The nanobody here covers a patch of a CARD domain-containing protein from the sponge Amphimedon queenslandica. The patch consists of two short loops and the helices beside them, and it mixes leucines and a proline with serines and acidic side chains. Every structure and every verdict on binding comes from prediction, with nothing measured.

The target sequence: NPKDILRTHSDKLVHAISVNLYNVTDALYAKELIPQQTKDEVHVQGVADNKKASNLVYVLEGQLESSLNPEQYLIDICHVLINQQHRTLTDIATSILHQLGECVCVYIISDQYSHYISIH

The starting nanobody: QVQLQESGGGLVQAGGSLRLSCAASERLLNLLSTGWFRQAPGREREFLAQINNRGGFTYYAESVKDRTTISRDNAKNTVYLEMNNLNADDTGIYFCAAAARYRPYGDSTKIYWGQGTQVTVSS

Structure prediction before any mutation:
Amino acid sequence: NPKDILRTHSDKLVHAISVNLYNVTDALYAKELIPQQTKDEVHVQGVADNKKASNLVYVLEGQLESSLNPEQYLIDICHVLINQQHRTLTDIATSILHQLGECVCVYIISDQYSHYISIH
Amino acid sequence: QVQLQESGGGLVQAGGSLRLSCAASERLLNLLSTGWFRQAPGREREFLAQINNRGGFTYYAESVKDRTTISRDNAKNTVYLEMNNLNADDTGIYFCAAAARYRPYGDSTKIYWGQGTQVTVSS
Repeated sequence: NPKDILRTHSDKLVHAISVNLYNVTDALYAKELIPQQTKDEVHVQGVADNKKASNLVYVLEGQLESSLNPEQYLIDICHVLINQQHRTLTDIATSILHQLGECVCVYIISDQYSHYISIH
Repeated sequence: QVQLQESGGGLVQAGGSLRLSCAASERLLNLLSTGWFRQAPGREREFLAQINNRGGFTYYAESVKDRTTISRDNAKNTVYLEMNNLNADDTGIYFCAAAARYRPYGDSTKIYWGQGTQVTVSS
């Protein structure tokens, strides 16, 4: 179930996002996957990046709980993470896609290589 | 127990628009989200759009997002779907759905479905 899948990765995801917080947040917002309020909260001064990343993941978990189409929502999130072209984010996103039974084709970008097939 | 009633279906000309309503039996703010699916004959039910009742966040299926708008009127406990530039592939039964917490157990989510309203697109 997509909510449980995301939860099992949440700690790793918080750490990976905190290193690339603003790019991930902006990309999620550009794909209309988070509300503007969540984007605005990331830009508030005086809050540590790891707390902001934790809040972002909490918002994603809440959106998934409210979703009428949670599998596709989580797939959309994972594609944004992969498109950041960061090894840790890609590893987490592809693990999630594999647990969803998705077939994932990852193009070689820069010096990172990732090939896998998810079962539907 | 959430009951959902769709209205606004019927016969629509190709190139035209549909405007559907979904009336909920309880306040929208008590639901997590409300949205729409459709089902063409012989096909699987397809997600179209949802609106989250806190904050009004909207999420659309990619295939229809360029011509579809979901909105709500909390005073009327009603969620609306507008879809423009209709074609024959849009023919089907349109279902309202809502996600809500399952009250006896606290944090479980249940999806409630309406009966559906037929939309037929003619040339």

Residues are numbered sequentially along each chain, not by an antibody scheme. In the starting model, the binder's Phe37, Phe47, Gln50, Ala97 and Ile111 gather around target Leu68. Binder Phe57 and Tyr59, in CDR2, reach the other loop around target Leu33. Salt bridges join binder Lys65 to target Glu32 and binder Arg101 to target Glu65. Each mutant is made from, and compared with, the best design so far, called the working design.

Changing binder Leu32 to Phe, in CDR1, is expected to hurt. Either side chain rests against target Ser66, but the binder loses its Arg101 salt bridge, the contact of its Phe47 with target Leu68, and the hydrogen bond from its Gln50 to the target's Ser66 backbone. The bigger ring may nudge the interface out of register.

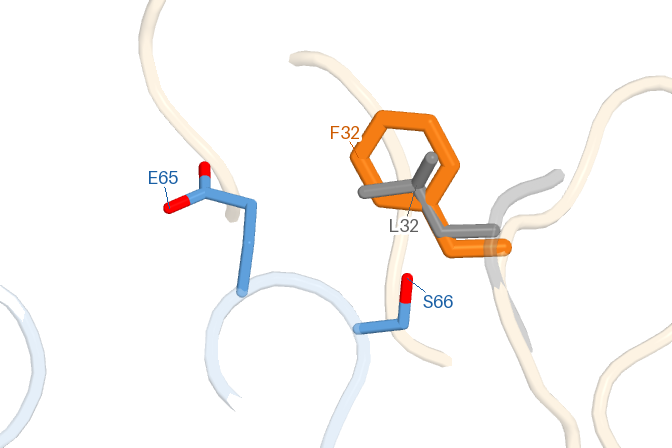
Leu32 to Phe near target Glu65 and Ser66, with the old side chain in gray, the new one in orange and target residues in blue. Dashes in these pictures mark polar contacts in a single prediction; only those that persist from model to model count as bonds in the text.

With Phe57 to Trp in CDR2 and Ala99 to Phe in CDR3, the binder comes out far behind in the prediction. Phe57 ordinarily lies across target Glu32, Leu33, Ile34, Pro35 and Gln63, while Ala99 only grazes target Ser66 and Leu68. The mutant cannot be placed reliably on the target. Crowding is plausible, but neither mutation can be singled out.

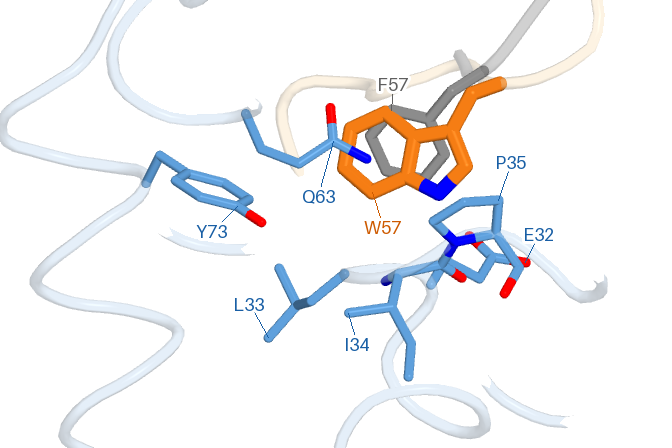
Phe57 to Trp, laid onto the earlier design's pose, beside target Glu32 through Pro35, Gln63 and Tyr73.

Pairing binder Thr34 to Val in CDR1 with Asn53 to Leu in CDR2 improves the modelled interface, and both mutations enter the working design. Binder residue 34 skims target Leu68 before and after, and residue 53 has no lasting contact in either form. Both swaps replace a polar side chain with a hydrophobic one, but the contacts do not explain the gain or show which is responsible.

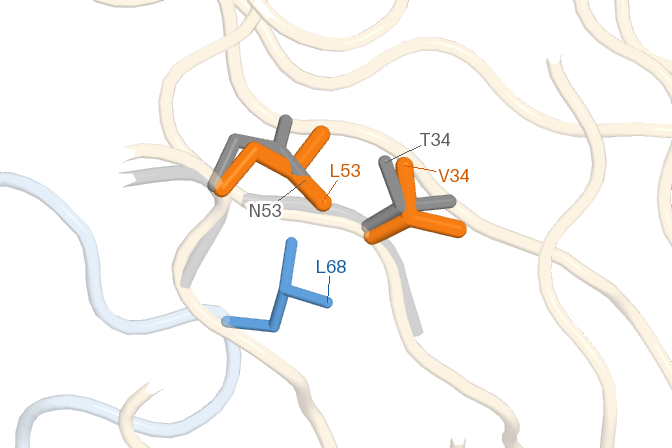
Thr34 to Val and Asn53 to Leu, shown with target Leu68.

Binder Ala99 to Lys, in CDR3, comes out ahead in the prediction. Where alanine hardly reached the target, lysine lies along target Glu65 and Ser66 and hydrogen bonds to the backbones of Glu65 and Ser67. Its long, flexible chain seems well suited to bringing a donor to exposed backbone carbonyls. Lys99 joins the working design.

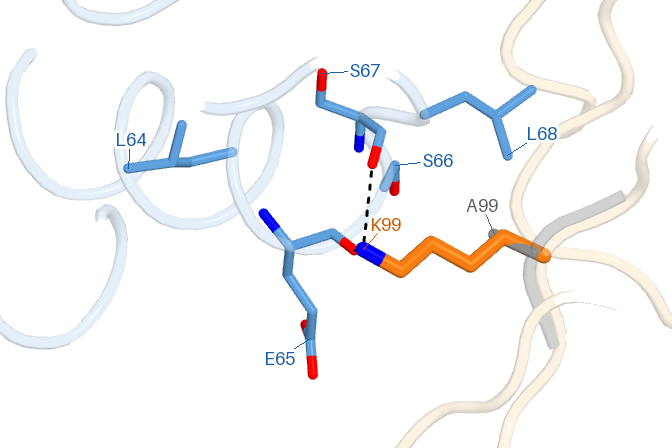
Ala99 to Lys beside target Leu64 through Leu68.

When binder Tyr59 changes to Ser, in CDR2, the modelled interface deteriorates. The tyrosine sits against target Leu33 and Tyr73, with hydrogen bonds to Asp76 and the Tyr73 backbone. Serine keeps none of this, probably because it is too short. New contacts elsewhere, such as binder Thr109 against target Glu65, do not appear to compensate.

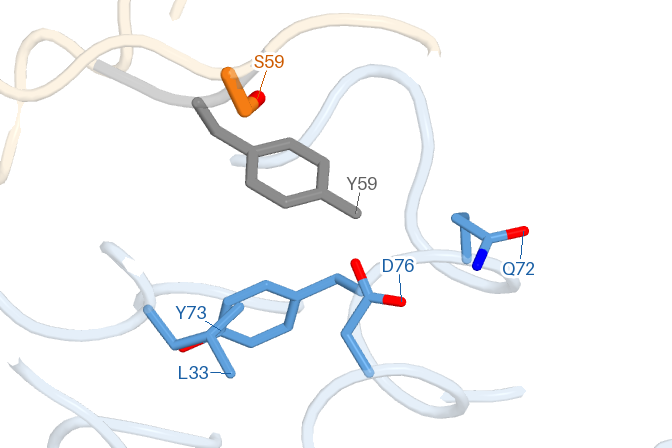
Tyr59 to Ser with target Leu33, Gln72, Tyr73 and Asp76.

Binder Asp107 to Gly, in CDR3, leaves the prediction about level. The aspartate has no regular partner on the target, and glycine only brushes target Glu65, so there seems to be little at stake. The working design keeps Asp107.

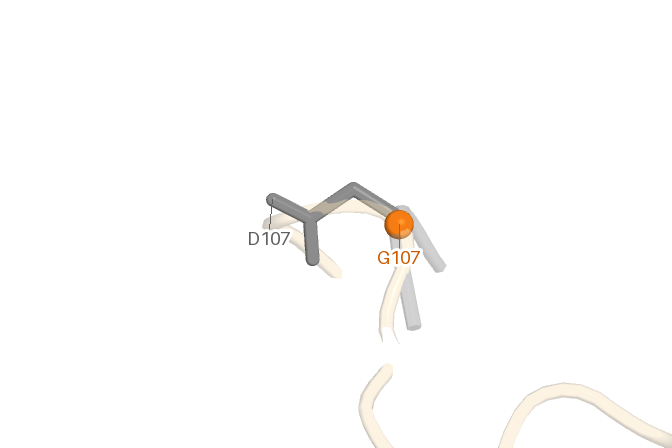
Asp107 to Gly, with no target residue close enough to draw.

Combining binder Phe57 to Trp with Lys99 to Gln is expected to hurt a great deal. Tryptophan still meets target Leu33, Pro35 and Gln63 but lets go of Glu32 and Ile34. Glutamine preserves the lysine's backbone hydrogen bonds, yet gives up the positive charge and the packing against target Glu65. Either mutation, or both, could account for the drop.

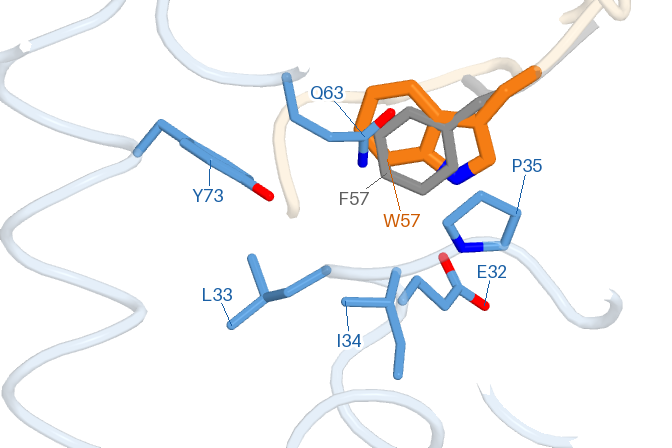
Phe57 to Trp against target Glu32 through Pro35, Gln63 and Tyr73.

The mutant carrying binder Leu32 to Tyr falls behind in the prediction. Tyrosine loses the leucine's contact with target Ser66, and the nanobody shifts on the surface. Binder Asn52 gains a hydrogen bond to target Ser66, and binder Lys99 trades packing on target Glu65 for Leu68. As with phenylalanine, an aromatic ring seems to fit here less well than leucine.

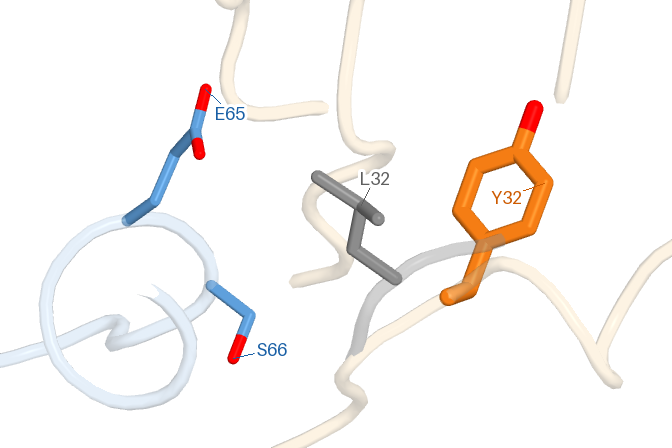
Leu32 to Tyr near target Glu65 and Ser66.

Trimming binder Ser33 to Gly, in CDR1, makes the modelled interface deteriorate. Serine hydrogen bonds to the backbone of target Ser66, which glycine scarcely touches. The binder's Lys65 salt bridge and its Phe47 contact with target Leu68 also disappear. The small hydroxyl may help to hold CDR1 in place, and glycine may loosen the loop further.

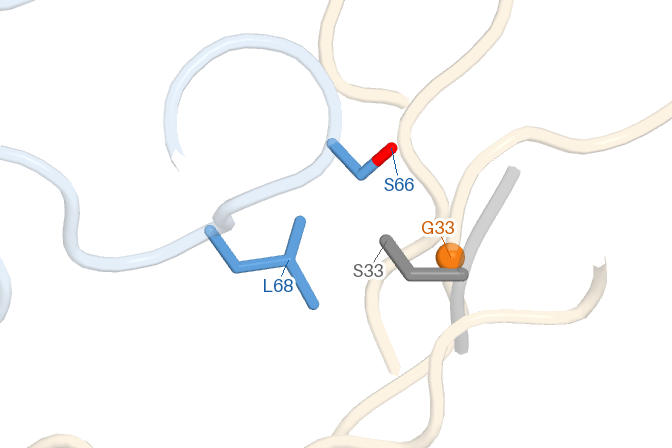
Ser33 to Gly with target Ser66 and Leu68.

Binder Tyr59 to Asn is expected to hurt. Asparagine merely grazes target Glu32, leaving the tyrosine's contacts with target Leu33, Tyr73 and Asp76 unreplaced. An amide can form hydrogen bonds, but apparently it cannot reach these partners.

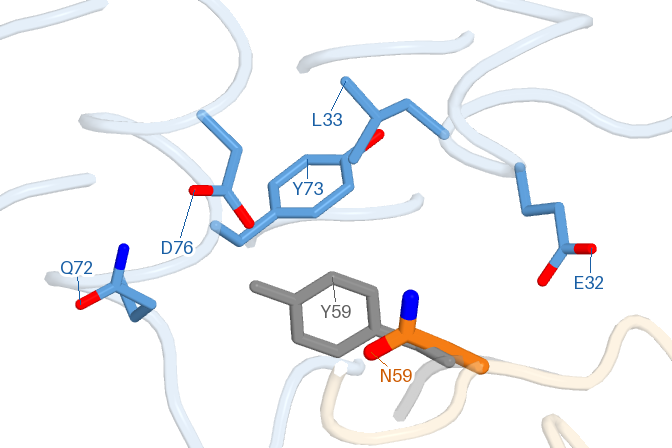
Tyr59 to Asn among target Glu32, Leu33, Gln72, Tyr73 and Asp76.

Gly35 to Val, in CDR1, puts the binder far behind in the prediction. The glycine lies at the edge of contact with target Leu68, and with valine there the nanobody finds no dependable position. A likely reading is that a branched side chain takes up room needed by that leucine or by the binder residues around it.

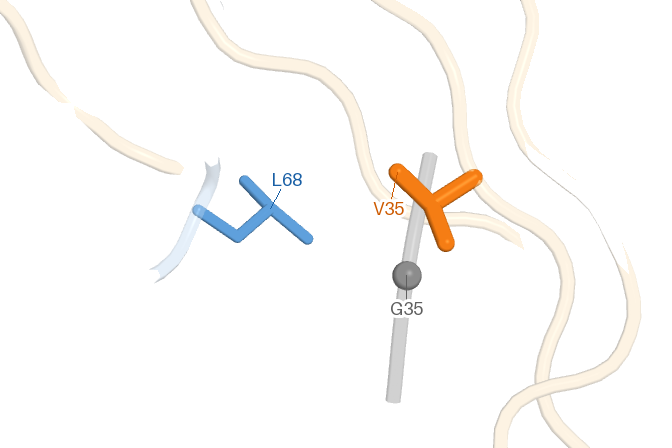
Gly35 to Val next to target Leu68.

With binder Ser33 to Gln and Phe57 to Trp together, the modelled interface deteriorates sharply. Glutamine hydrogen bonds to target Ser66, though no longer to its backbone, and presses on Ser66 and Leu68. Tryptophan loses target Ile34, while binder Phe47 and Gln50 lose part of their hold on the target's Ser66 to Leu68 stretch. Every mutant containing Trp57 has fared very poorly, but each carried a second mutation, so the tryptophan remains only a suspect.

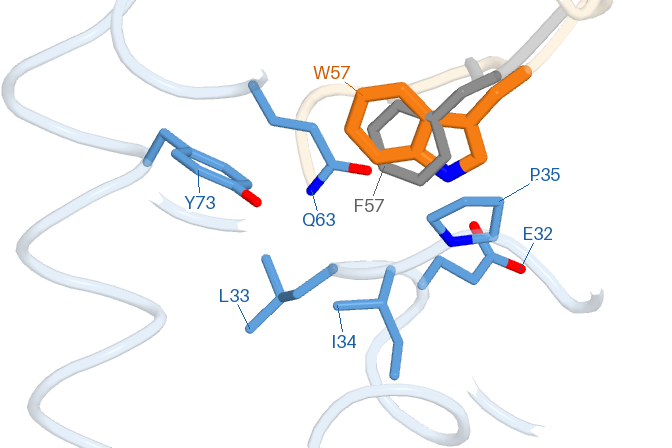
Phe57 to Trp with target Glu32 through Pro35, Gln63 and Tyr73.

Binder Gly35 to Thr, along with Ile111 to Tyr in CDR3, is expected to hurt badly. Ile111 normally packs against target Leu68, with Gly35 close by, and the mutant has no trustworthy placement. Both mutations add bulk around the same leucine, which suggests an overfilled pocket, although their effects cannot be separated.

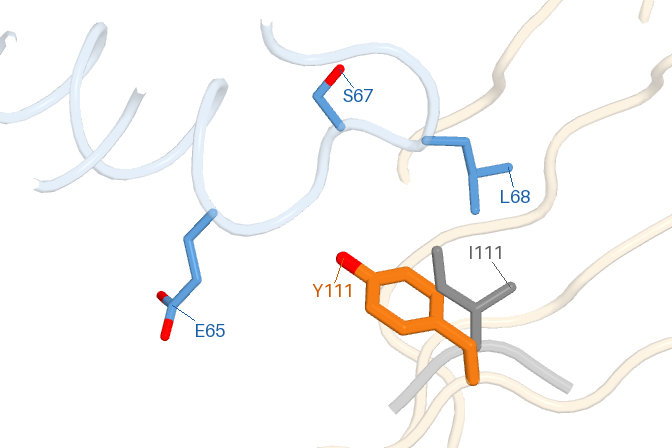
Ile111 to Tyr, laid onto the earlier design's pose, near target Glu65, Ser67 and Leu68.

Switching binder Tyr59 to Asp leaves the mutant behind in the prediction. Aspartate makes no lasting contact, and the rest of the interface rearranges just as it did with serine. Repulsion from target Asp76 might contribute, but the neutral replacements also lost ground, so the missing ring and reach are the simpler explanation.

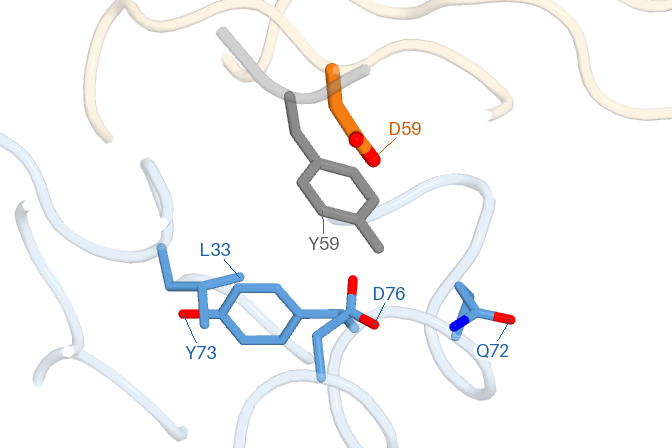
Tyr59 to Asp with target Leu33, Gln72, Tyr73 and Asp76.

After binder Asn52 to Pro, in CDR2, the modelled interface deteriorates severely. The asparagine's hydrogen bond to target Gln63 is gone, and although the backbone of binder Phe57 picks up that partner, binder Leu32, Phe47 and Gln50 lose contacts with target Ser66 or Leu68. Proline cannot donate a hydrogen bond and restricts the backbone, so it may also reshape CDR2.

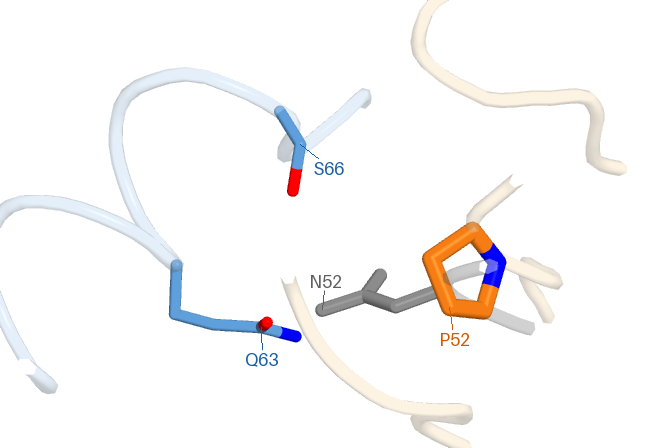
Asn52 to Pro near target Gln63 and Ser66.

A mutant with binder Tyr59 to Phe and Lys99 to Tyr comes out far behind in the prediction. Phenylalanine lacks the hydroxyl that can bond to target Asp76, and tyrosine puts a broad, neutral ring where lysine reached the backbones of target Glu65 and Ser67. No reliable complex emerges, so the contacts cannot show which matters more.

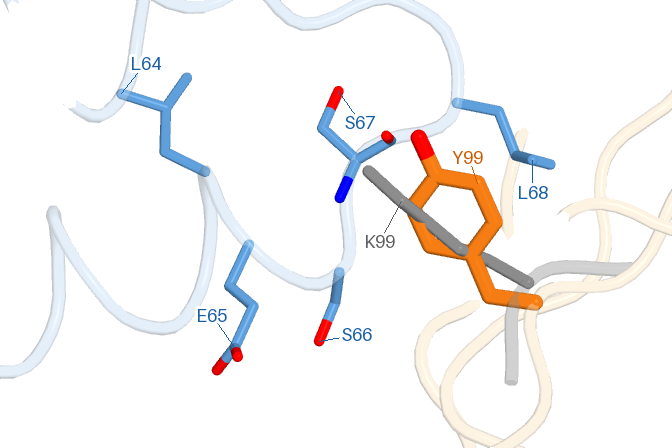
Lys99 to Tyr, laid onto the earlier design's pose, beside target Leu64 through Leu68.

Binder Thr109 to Asp, in CDR3, is expected to make little difference. Threonine only skims target Glu65, and aspartate has no stable contact. The binder's Arg101 salt bridge goes, as does the packing of its Lys99 on target Glu65 and Ser66, which hints that these contacts are dispensable. The working design keeps Thr109.

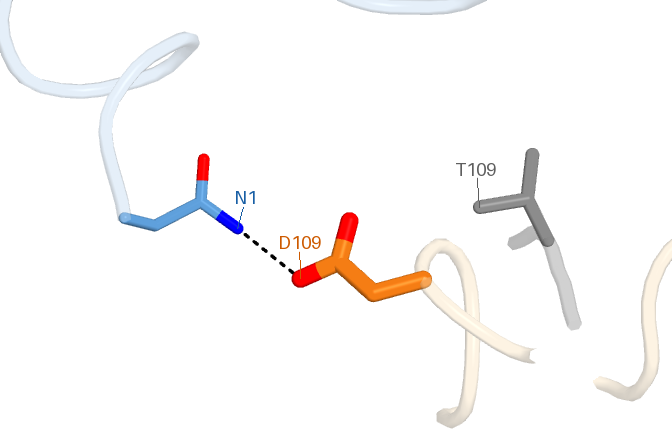
Thr109 to Asp, with the old binder laid onto the new pose and target Asn1 drawn.

Turning binder Phe57 to Glu sends the design far behind in the prediction. Of the surface that the ring covered, glutamate retains only target Pro35. Binder Tyr59 also loses its packing on target Tyr73 and its bond to Asp76, bonding to Gln63 instead. A carboxylate is probably a poor match for a largely hydrophobic patch bordered by target Glu32.

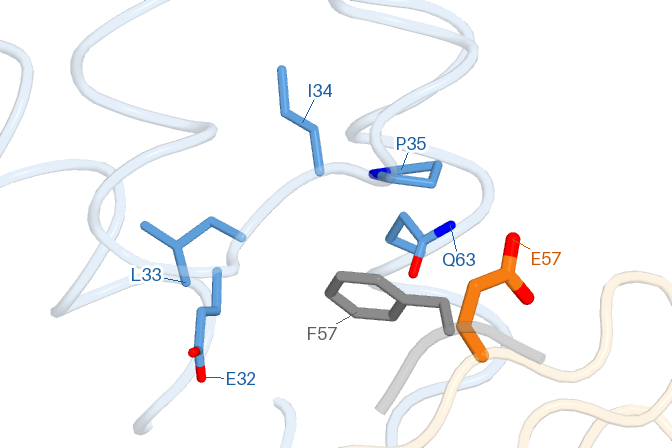
Phe57 to Glu against target Glu32 through Pro35 and Gln63.

The best design overall carries Thr34 to Val, Asn53 to Leu and Ala99 to Lys. It comes out far ahead of the starting nanobody in the prediction, and its interface is modelled with confidence.

The final nanobody: QVQLQESGGGLVQAGGSLRLSCAASERLLNLLSVGWFRQAPGREREFLAQINLRGGFTYYAESVKDRTTISRDNAKNTVYLEMNNLNADDTGIYFCAAKARYRPYGDSTKIYWGQGTQVTVSS

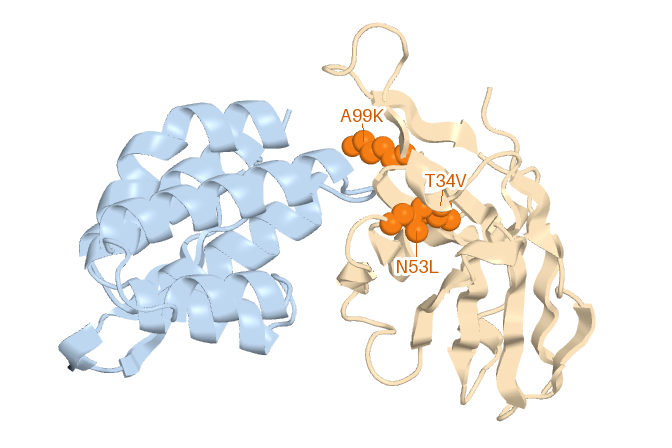
The whole final complex, with the target in pale blue, the binder in pale orange and the side chains that differ from the start as orange spheres.

For this target, the predictions favor a binder that cups target Leu68 with Phe37, Phe47, Gln50, Ala97 and Ile111, and keeps Gly35, apparently to leave room. At the loop around target Leu33, they favor two aromatics on the binder: Phe57 to cover the hydrophobic surface, and Tyr59 to pack against target Tyr73 while reaching Asp76. The polar side of the interface is served by binder Ser33, Gln50 and Lys99, which bond to the target backbone from Glu65 to Leu68, and by binder Asn52, which bonds to target Gln63. The long, flexible lysine is the only gain traced to a single mutation, while the hydrophobic Val34 and Leu53 are favored as a pair.

On the binder, the predictions argue against aromatic rings at position 32, glycine at 33, added bulk at 35, proline at 52, glutamate at 57 and short polar side chains at 59. Tryptophan at 57 looks risky too, though it was never tried alone.